Varying a minibinder against an HxlR-type protein

The target was an HTH hxlR-type domain-containing protein from Methanobacteriaceae, possibly just one domain of it: MTKIESAINNCPVELSLNLITKKWTILLIRDMFFGKTRFKEFKKNKDITNKILTKRLRELEEAELITRTENPNNANDVEYHLTEKGKSLNKIIYDLAMFTVNTDEYNVYYTEDEKRDIKELFKNKLDIS

The starting design was a helical minibinder of 68 residues: ESPEKRFLRMQIADAQEFLAEVRDEIAEVDQRAEASGDRPAHQPAMAQAKGIEARLLALLAELRRQLQ

The predicted pose of the binder on its target:
Amino acid sequence: MTKIESAINNCPVELSLNLITKKWTILLIRDMFFGKTRFKEFKKNKDITNKILTKRLRELEEAELITRTENPNNANDVEYHLTEKGKSLNKIIYDLAMFTVNTDEYNVYYTEDEKRDIKELFKNKLDIS
Amino acid sequence: ESPEKRFLRMQIADAQEFLAEVRDEIAEVDQRAEASGDRPAHQPAMAQAKGIEARLLALLAELRRQLQ
Repeated sequence: MTKIESAINNCPVELSLNLITKKWTILLIRDMFFGKTRFKEFKKNKDITNKILTKRLRELEEAELITRTENPNNANDVEYHLTEKGKSLNKIIYDLAMFTVNTDEYNVYYTEDEKRDIKELFKNKLDIS
Repeated sequence: ESPEKRFLRMQIADAQEFLAEVRDEIAEVDQRAEASGDRPAHQPAMAQAKGIEARLLALLAELRRQLQ
């Protein structure tokens, strides 16, 4: 009884959503899987302010999903990288993309060749077997 | 309700949440500009945030039109 009530009141899906559902958060993690490591790279093609992007990156760092590394010889040389905990989100990102690509109502933007290319690209970047 | 309408409602809710965060930033930049006495120094940040606000409002108007 108590364990069941606890699981219902502290839903694991809901707790995971608290980590990743703010605007841009999961796309930043995607970008890091895709090899982006720099602030200006994350900002590209996102309609986000510098302050909010800094806040998102700080939140990810505090959640231990990413690390922030400064080059001691160049303060402008800052890189962001996924931790092993952050890398464990790979299948979640993959399944989000595949839901869209494989659902007829949501995949009208892609030719069959593009769907194939997207699936292969995501498998490679997210290290999916 | 159709899957398309549910998706539109999700997009609207997401845009509204981000709009609130952008508006919080606008208020903070305005407060800093006043406290510093140097409003021109804060104008680039204000312009960036207000530009995003305007685009979010335009997006919300379009999403609501599609929902109808």

The site on the target included Lys23 and Trp24, a stretch from Lys43 to Ile52, and a patch from Glu105 to Tyr109. All structures and outcomes here were computed, not measured. Each round altered the best design so far, called the reference.

Round 1 tried Val22→Met/Ile52→Thr. The binder's Val22 had grazed target Ile52, while its own Ile52 lay against target Asp47, Ile48 and Thr49. The variant was predicted to bind more weakly and was dropped. It could not be placed reliably on the target, leaving the cause unclear.

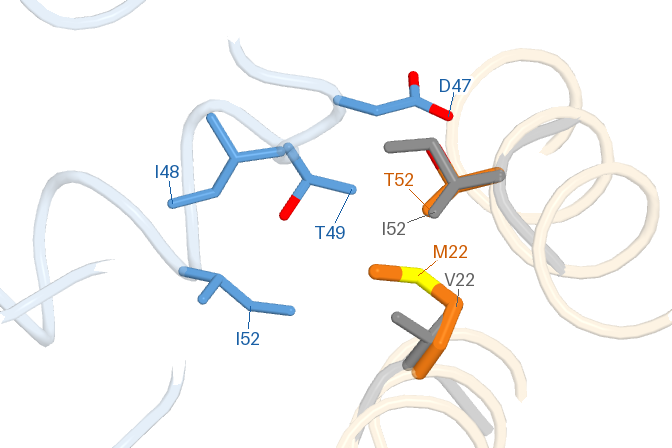
Ile52→Thr/Val22→Met overlaid on the earlier pose near target Asp47, Ile48, Thr49 and Ile52, with old side chains gray, new ones orange and target residues blue. Only one of the repeated predictions is pictured each time, with dashes for its possible hydrogen bonds; the text counts only contacts that most of the models share.

Round 2 tried Arg32→Glu/Gln48→Glu. Arg32 had sat near target Lys51, and Gln48 had touched target Thr49 and hydrogen-bonded to the Asn50 backbone. The predicted effect on binding was strongly favorable, making this the reference. Glu32 formed a salt bridge with target Lys51, which binder Glu28 released, and Glu48 added one with target Lys43 while keeping the glutamine's contacts. Both acids probably suited these lysines, though their contributions were not separated.

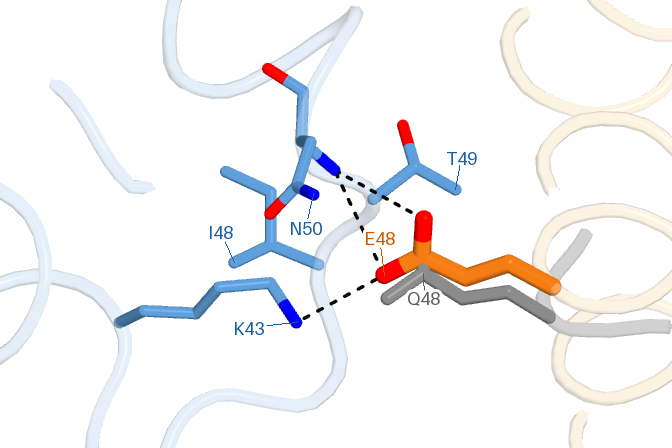
Gln48→Glu near target Lys43, Thr49 and Asn50.

In round 3 came Phe7→Ile/Glu21→Met. Phe7 had brushed target Tyr109, while Glu21 had touched target Ile52 and paired with Lys55 and Arg56. In predicted binding, this was a step backward, and the reference stayed. Ile7 rested on target Tyr109 and Met21 on target Lys23, Trp24 and Ile52, but binder Phe18 lost target Ile52, and binder Ile52 lost target Ile48. That rearrangement may have outweighed the new packing.

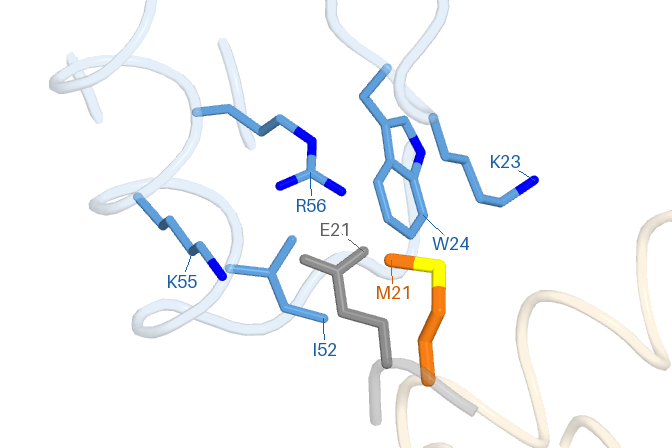
Glu21→Met near target Lys23, Trp24, Ile52, Lys55 and Arg56.

Round 4 made one substitution, Glu25→Gln. The glutamate had hydrogen-bonded to target Thr49 and lain against Lys51 and Ile52. The variant was a far weaker binder in the prediction and was discarded. No dependable pose emerged, so the contacts could not explain why so small a change cost so much.

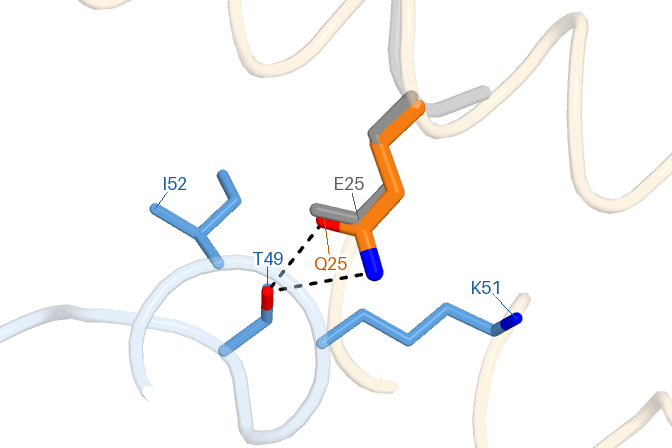
Glu25→Gln near target Thr49, Lys51 and Ile52.

Round 5 tried Glu21→Asp/Ile52→Arg, shortening the acid paired with target Lys55 and Arg56 and replacing the side chain against target Asp47 to Thr49. The computed effect was strongly unfavorable, and neither was kept. The pose was uncertain, but as in round 1, a polar residue may have fitted poorly where isoleucine had packed.

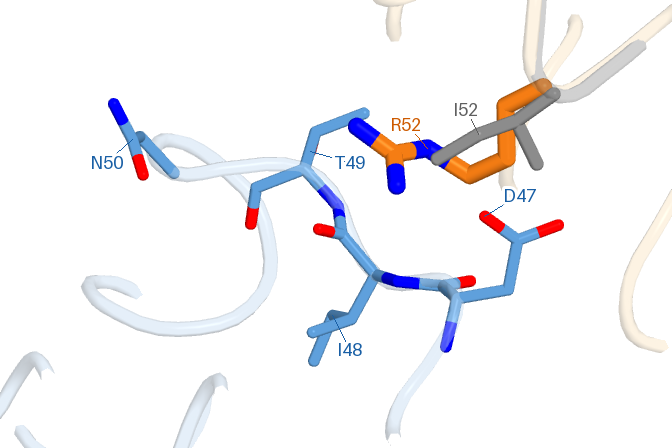
Ile52→Arg overlaid on the earlier pose near target Asp47 to Asn50.

Round 6 tried Phe18→Thr, removing a ring that touched target Lys23, Trp24 and Ile52. Predicted binding improved, and this became the reference. Thr18 still met target Trp24 and gained a hydrogen bond to Lys23, suggesting that a small polar residue suited the spot. Elsewhere, binder Arg6 and Phe7 settled against target Glu105 and Tyr109.

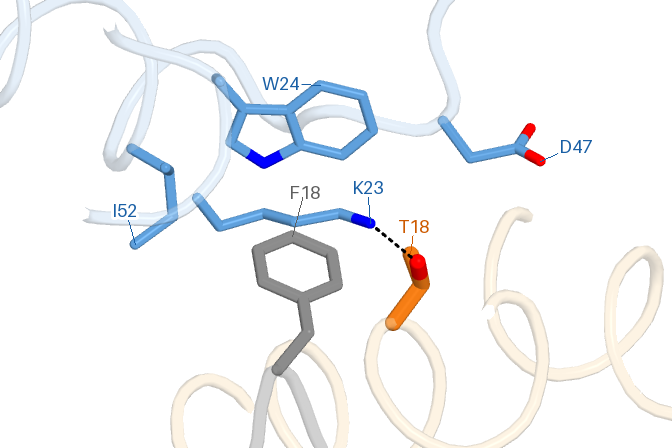
Phe18→Thr near target Lys23, Trp24, Asp47 and Ile52.

Round 7 tried Glu21→Leu/Val22→Tyr. Glu21 by then touched target Lys23, hydrogen-bonded to Trp24 and paired with Arg56, while Val22 had no consistent partner. The variant was modelled as about equally effective and was not adopted. Leu21 met target Lys23, Trp24 and Ile52. Tyr22 lay against target Trp24, Thr49 and Ile52 and hydrogen-bonded to the Asp47 and Thr49 backbone. These gains perhaps only balanced the losses.

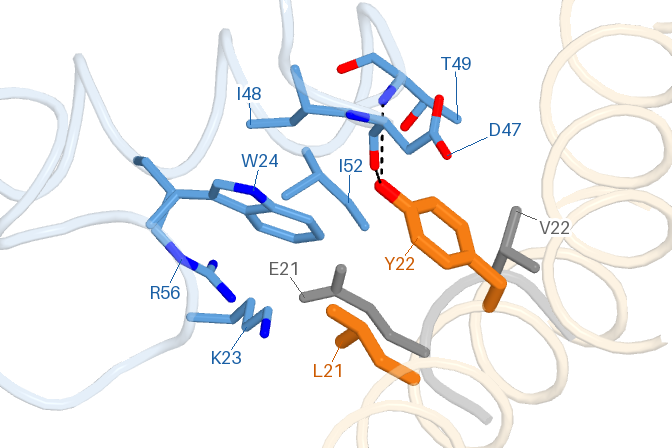
Glu21→Leu/Val22→Tyr near target Lys23, Trp24, Asp47, Thr49, Ile52 and Arg56.

In round 8, Phe7→Met/Leu56→Phe changed residues resting on target Tyr109 and Asp47, respectively. The predicted effect was unfavorable, so the reference stood. Both replacements kept those partners, but binder Thr18 lost its packing with target Trp24, and Glu21 its bonds to target Trp24 and Arg56. The cost may therefore have been indirect.

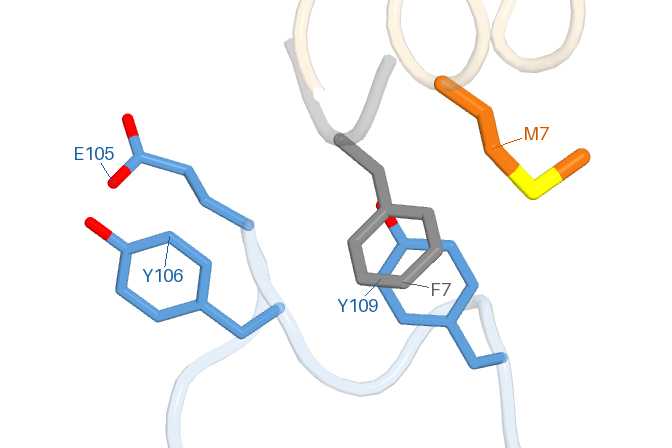
Phe7→Met near target Glu105, Tyr106 and Tyr109.

Round 9 tried Glu28→Tyr/Arg55→His. In the reference, Glu28 again formed a salt bridge with target Lys51, and Arg55 formed one with target Asp47. Predicted binding took a large step backward, and the pair was dropped. Tyr28 merely leaned on the lysine, His55 hydrogen-bonded to the aspartate, and contacts with target Lys23 and Trp24 thinned. Losing both charge pairs was a likely cause.

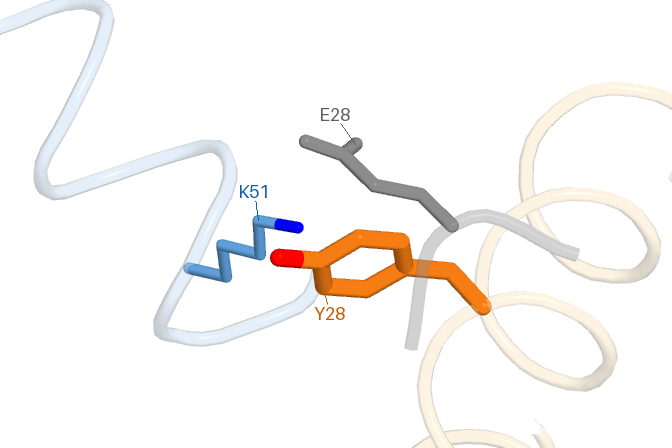
Glu28→Tyr near target Lys51.

Round 10 tried Phe7→Val/Glu21→Leu, at residues contacting target Tyr109 and target Lys23, Trp24 and Arg56, respectively. The variant was predicted to bind more strongly and became the reference. Val7 kept target Tyr109, and Leu21 kept target Lys23 without the glutamate's polar bonds. The contacts did not explain the gain, and neither substitution could take sole credit.

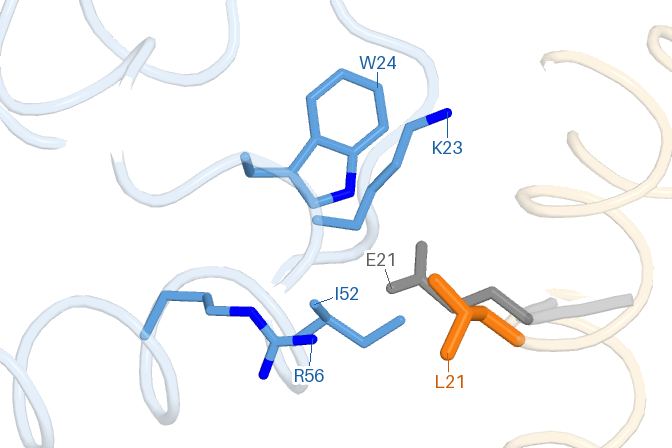
Glu21→Leu near target Lys23, Trp24, Ile52 and Arg56.

In round 11, Met10→Ile replaced a side chain lying against target Tyr106. The computed effect was essentially nil, and methionine stayed. Isoleucine touched the same ring, so either hydrophobic residue apparently served.

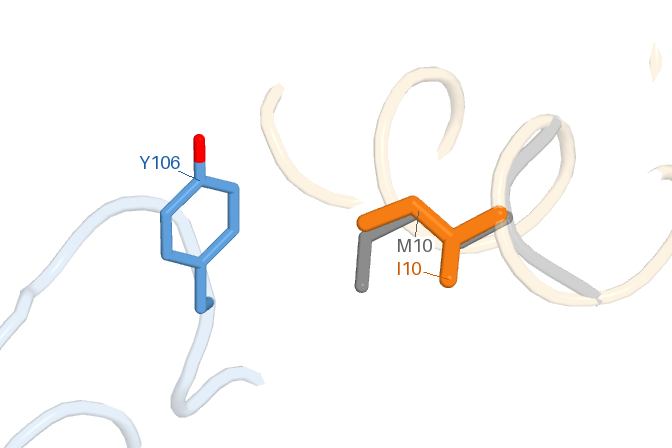
Met10→Ile near target Tyr106.

Round 12 tried Met10→Ile/Glu25→Val. Met10 had touched target Tyr106, while Glu25 had hydrogen-bonded to target Thr49 and rested on Lys51. In predicted binding, this was a major setback and was not kept. The binder shifted, leaving Ile10 grazing target Tyr109 and Val25 without a lasting contact. Since Met10→Ile alone was neutral, losing Glu25 probably contributed.

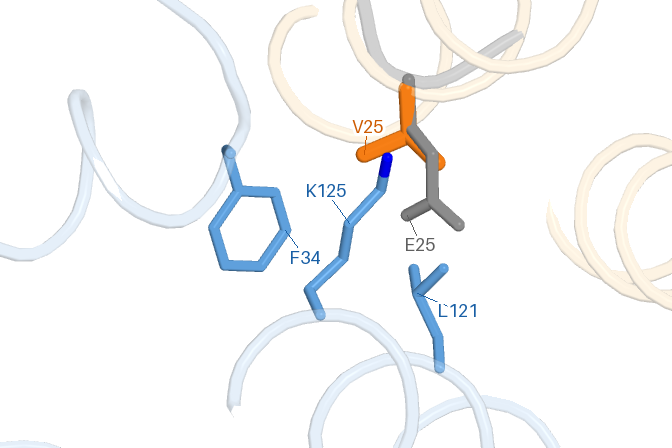
Glu25→Val near target Phe34, Leu121 and Lys125, with the old binder overlaid on the new pose.

Round 13 tried Glu25→Val/Leu59→Lys, changing that same glutamate and a leucine with no regular target partner. The variant was expected to bind about as well as the reference, which stayed. Val25 nestled against target Thr49, Lys51 and Ile52, and Lys59 formed a salt bridge with target Asp47. That bridge may have helped hold a pose in which valine could pack.

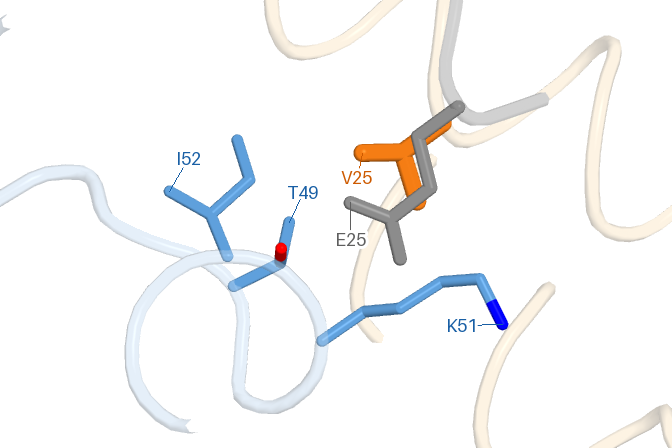
Glu25→Val near target Thr49, Lys51 and Ile52.

Round 14 isolated Leu59→Lys at that otherwise unengaged position. Its predicted effect was negligible, and it was not carried forward. The bridge to target Asp47 formed again, perhaps adding little because binder Arg55 already paired with that acid.

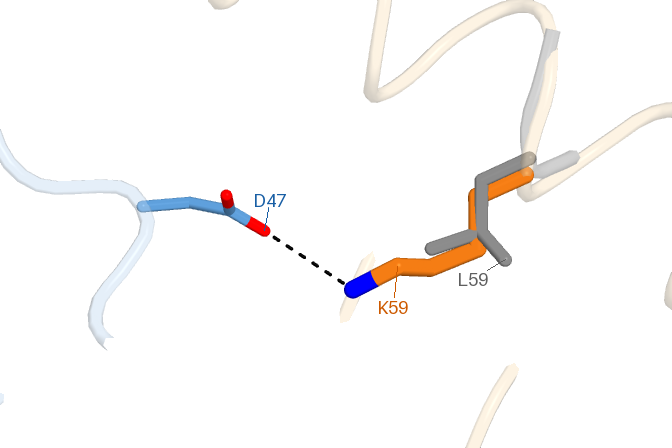
Leu59→Lys near target Asp47.

Round 15 tried Met10→Phe/Glu48→Leu. Met10 had rested on target Tyr106, and Glu48 had engaged target Lys43, Thr49 and Asn50. Predicted binding fell far below the reference, and both were dropped. No reliable pose was found, though losing the polar bonds of Glu48 or crowding position 10 could have been responsible.

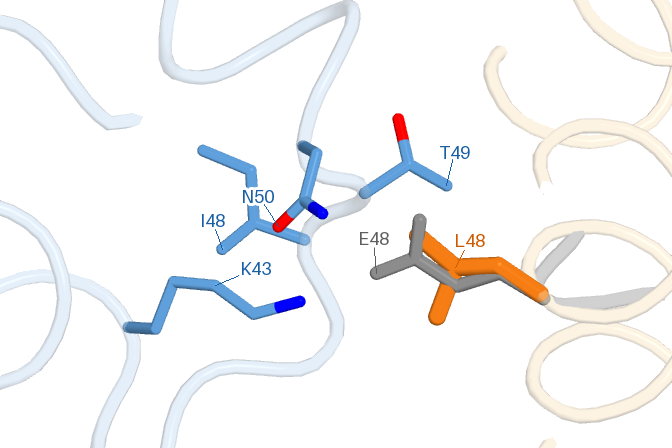
Glu48→Leu overlaid on the earlier pose near target Lys43, Thr49 and Asn50.

In round 16, Thr18→Glu replaced a residue that hydrogen-bonded to target Lys23 and touched Trp24 and Asp47. The variant was modelled as a much weaker binder, so threonine stayed. Glu18 formed a salt bridge with target Lys23 but also approached Asp47, where repulsion between the acids probably outweighed the benefit.

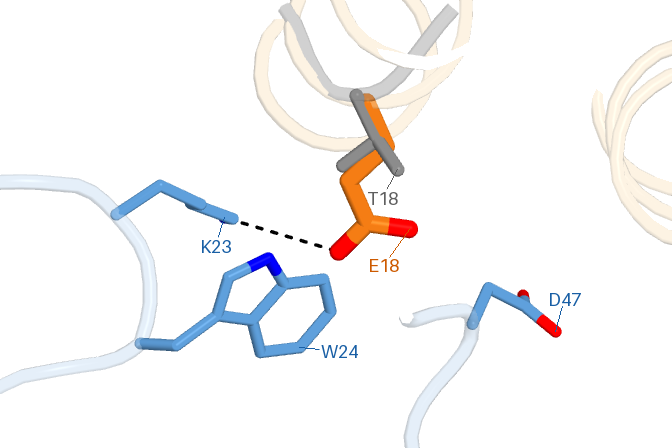
Thr18→Glu near target Lys23, Trp24 and Asp47.

Round 17 tried Glu17→Ala/Glu32→Gln. Glu17 had leaned on target Lys23, and Glu32 had paired with target Lys51. The computed effect was unfavorable, and the reference held. Ala17 made no consistent contact and Gln32 only brushed target Lys51, suggesting that at least one of the acids had been useful.

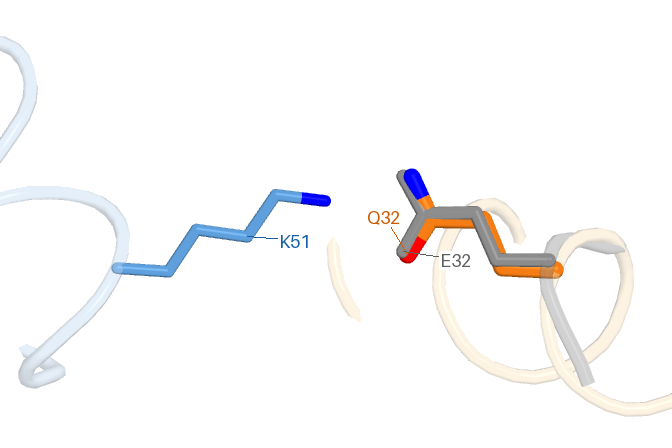
Glu32→Gln near target Lys51.

Round 18 tried Val7→Ile, enlarging the side chain against target Tyr109. In predicted binding it was neither a gain nor a loss, and valine stayed. Ile7 kept that contact, while binder Arg6 lost target Glu105. The extra carbon seemed to be tolerated.

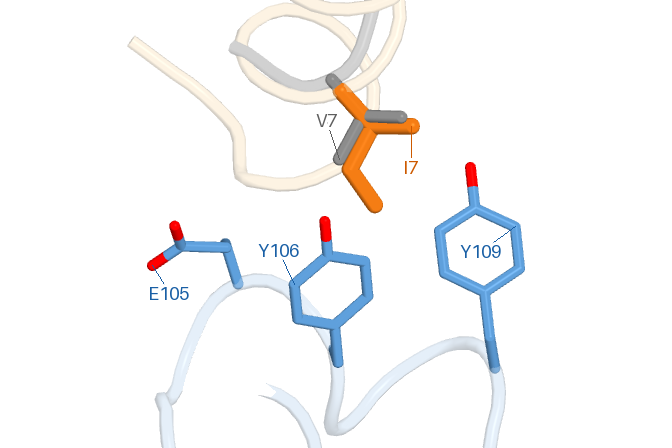
Val7→Ile near target Glu105, Tyr106 and Tyr109.

The best design came from round 10, carried Phe7→Val/Phe18→Thr/Glu21→Leu/Arg32→Glu/Gln48→Glu, and had a confidently modelled interface with far better predicted binding than the start: ESPEKRVLRMQIADAQETLALVRDEIAEVDQEAEASGDRPAHQPAMAEAKGIEARLLALLAELRRQLQ

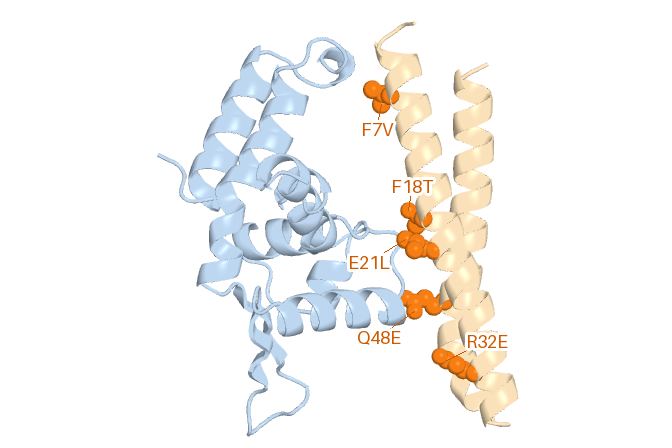
The whole final complex, with the target pale blue, the binder pale orange and side chains that differ from the start as orange spheres.

Overall, the predictions favored a binder that complemented this target's charges: Glu32 facing target Lys51, Glu48 facing target Lys43, Arg55 facing target Asp47, and Asp14, never varied, facing target Lys23. They preferred small, neutral threonine at binder position 18. Aliphatic side chains suited position 7 against target Tyr109, position 10 against Tyr106, position 21 against Lys23, and positions 52 and 56 against Asp47, though much of that evidence came from paired substitutions. Glutamate was the safest choice at position 25, beside target Thr49, where valine was tolerated only alongside binder Lys59.

The predictions disfavored glutamate at position 18, glutamine at 25, and variants that made 52 polar or removed the complementary charges at 32, 48 or 55. They did not reward extra contacts automatically, least of all a salt bridge that brought a like charge close by.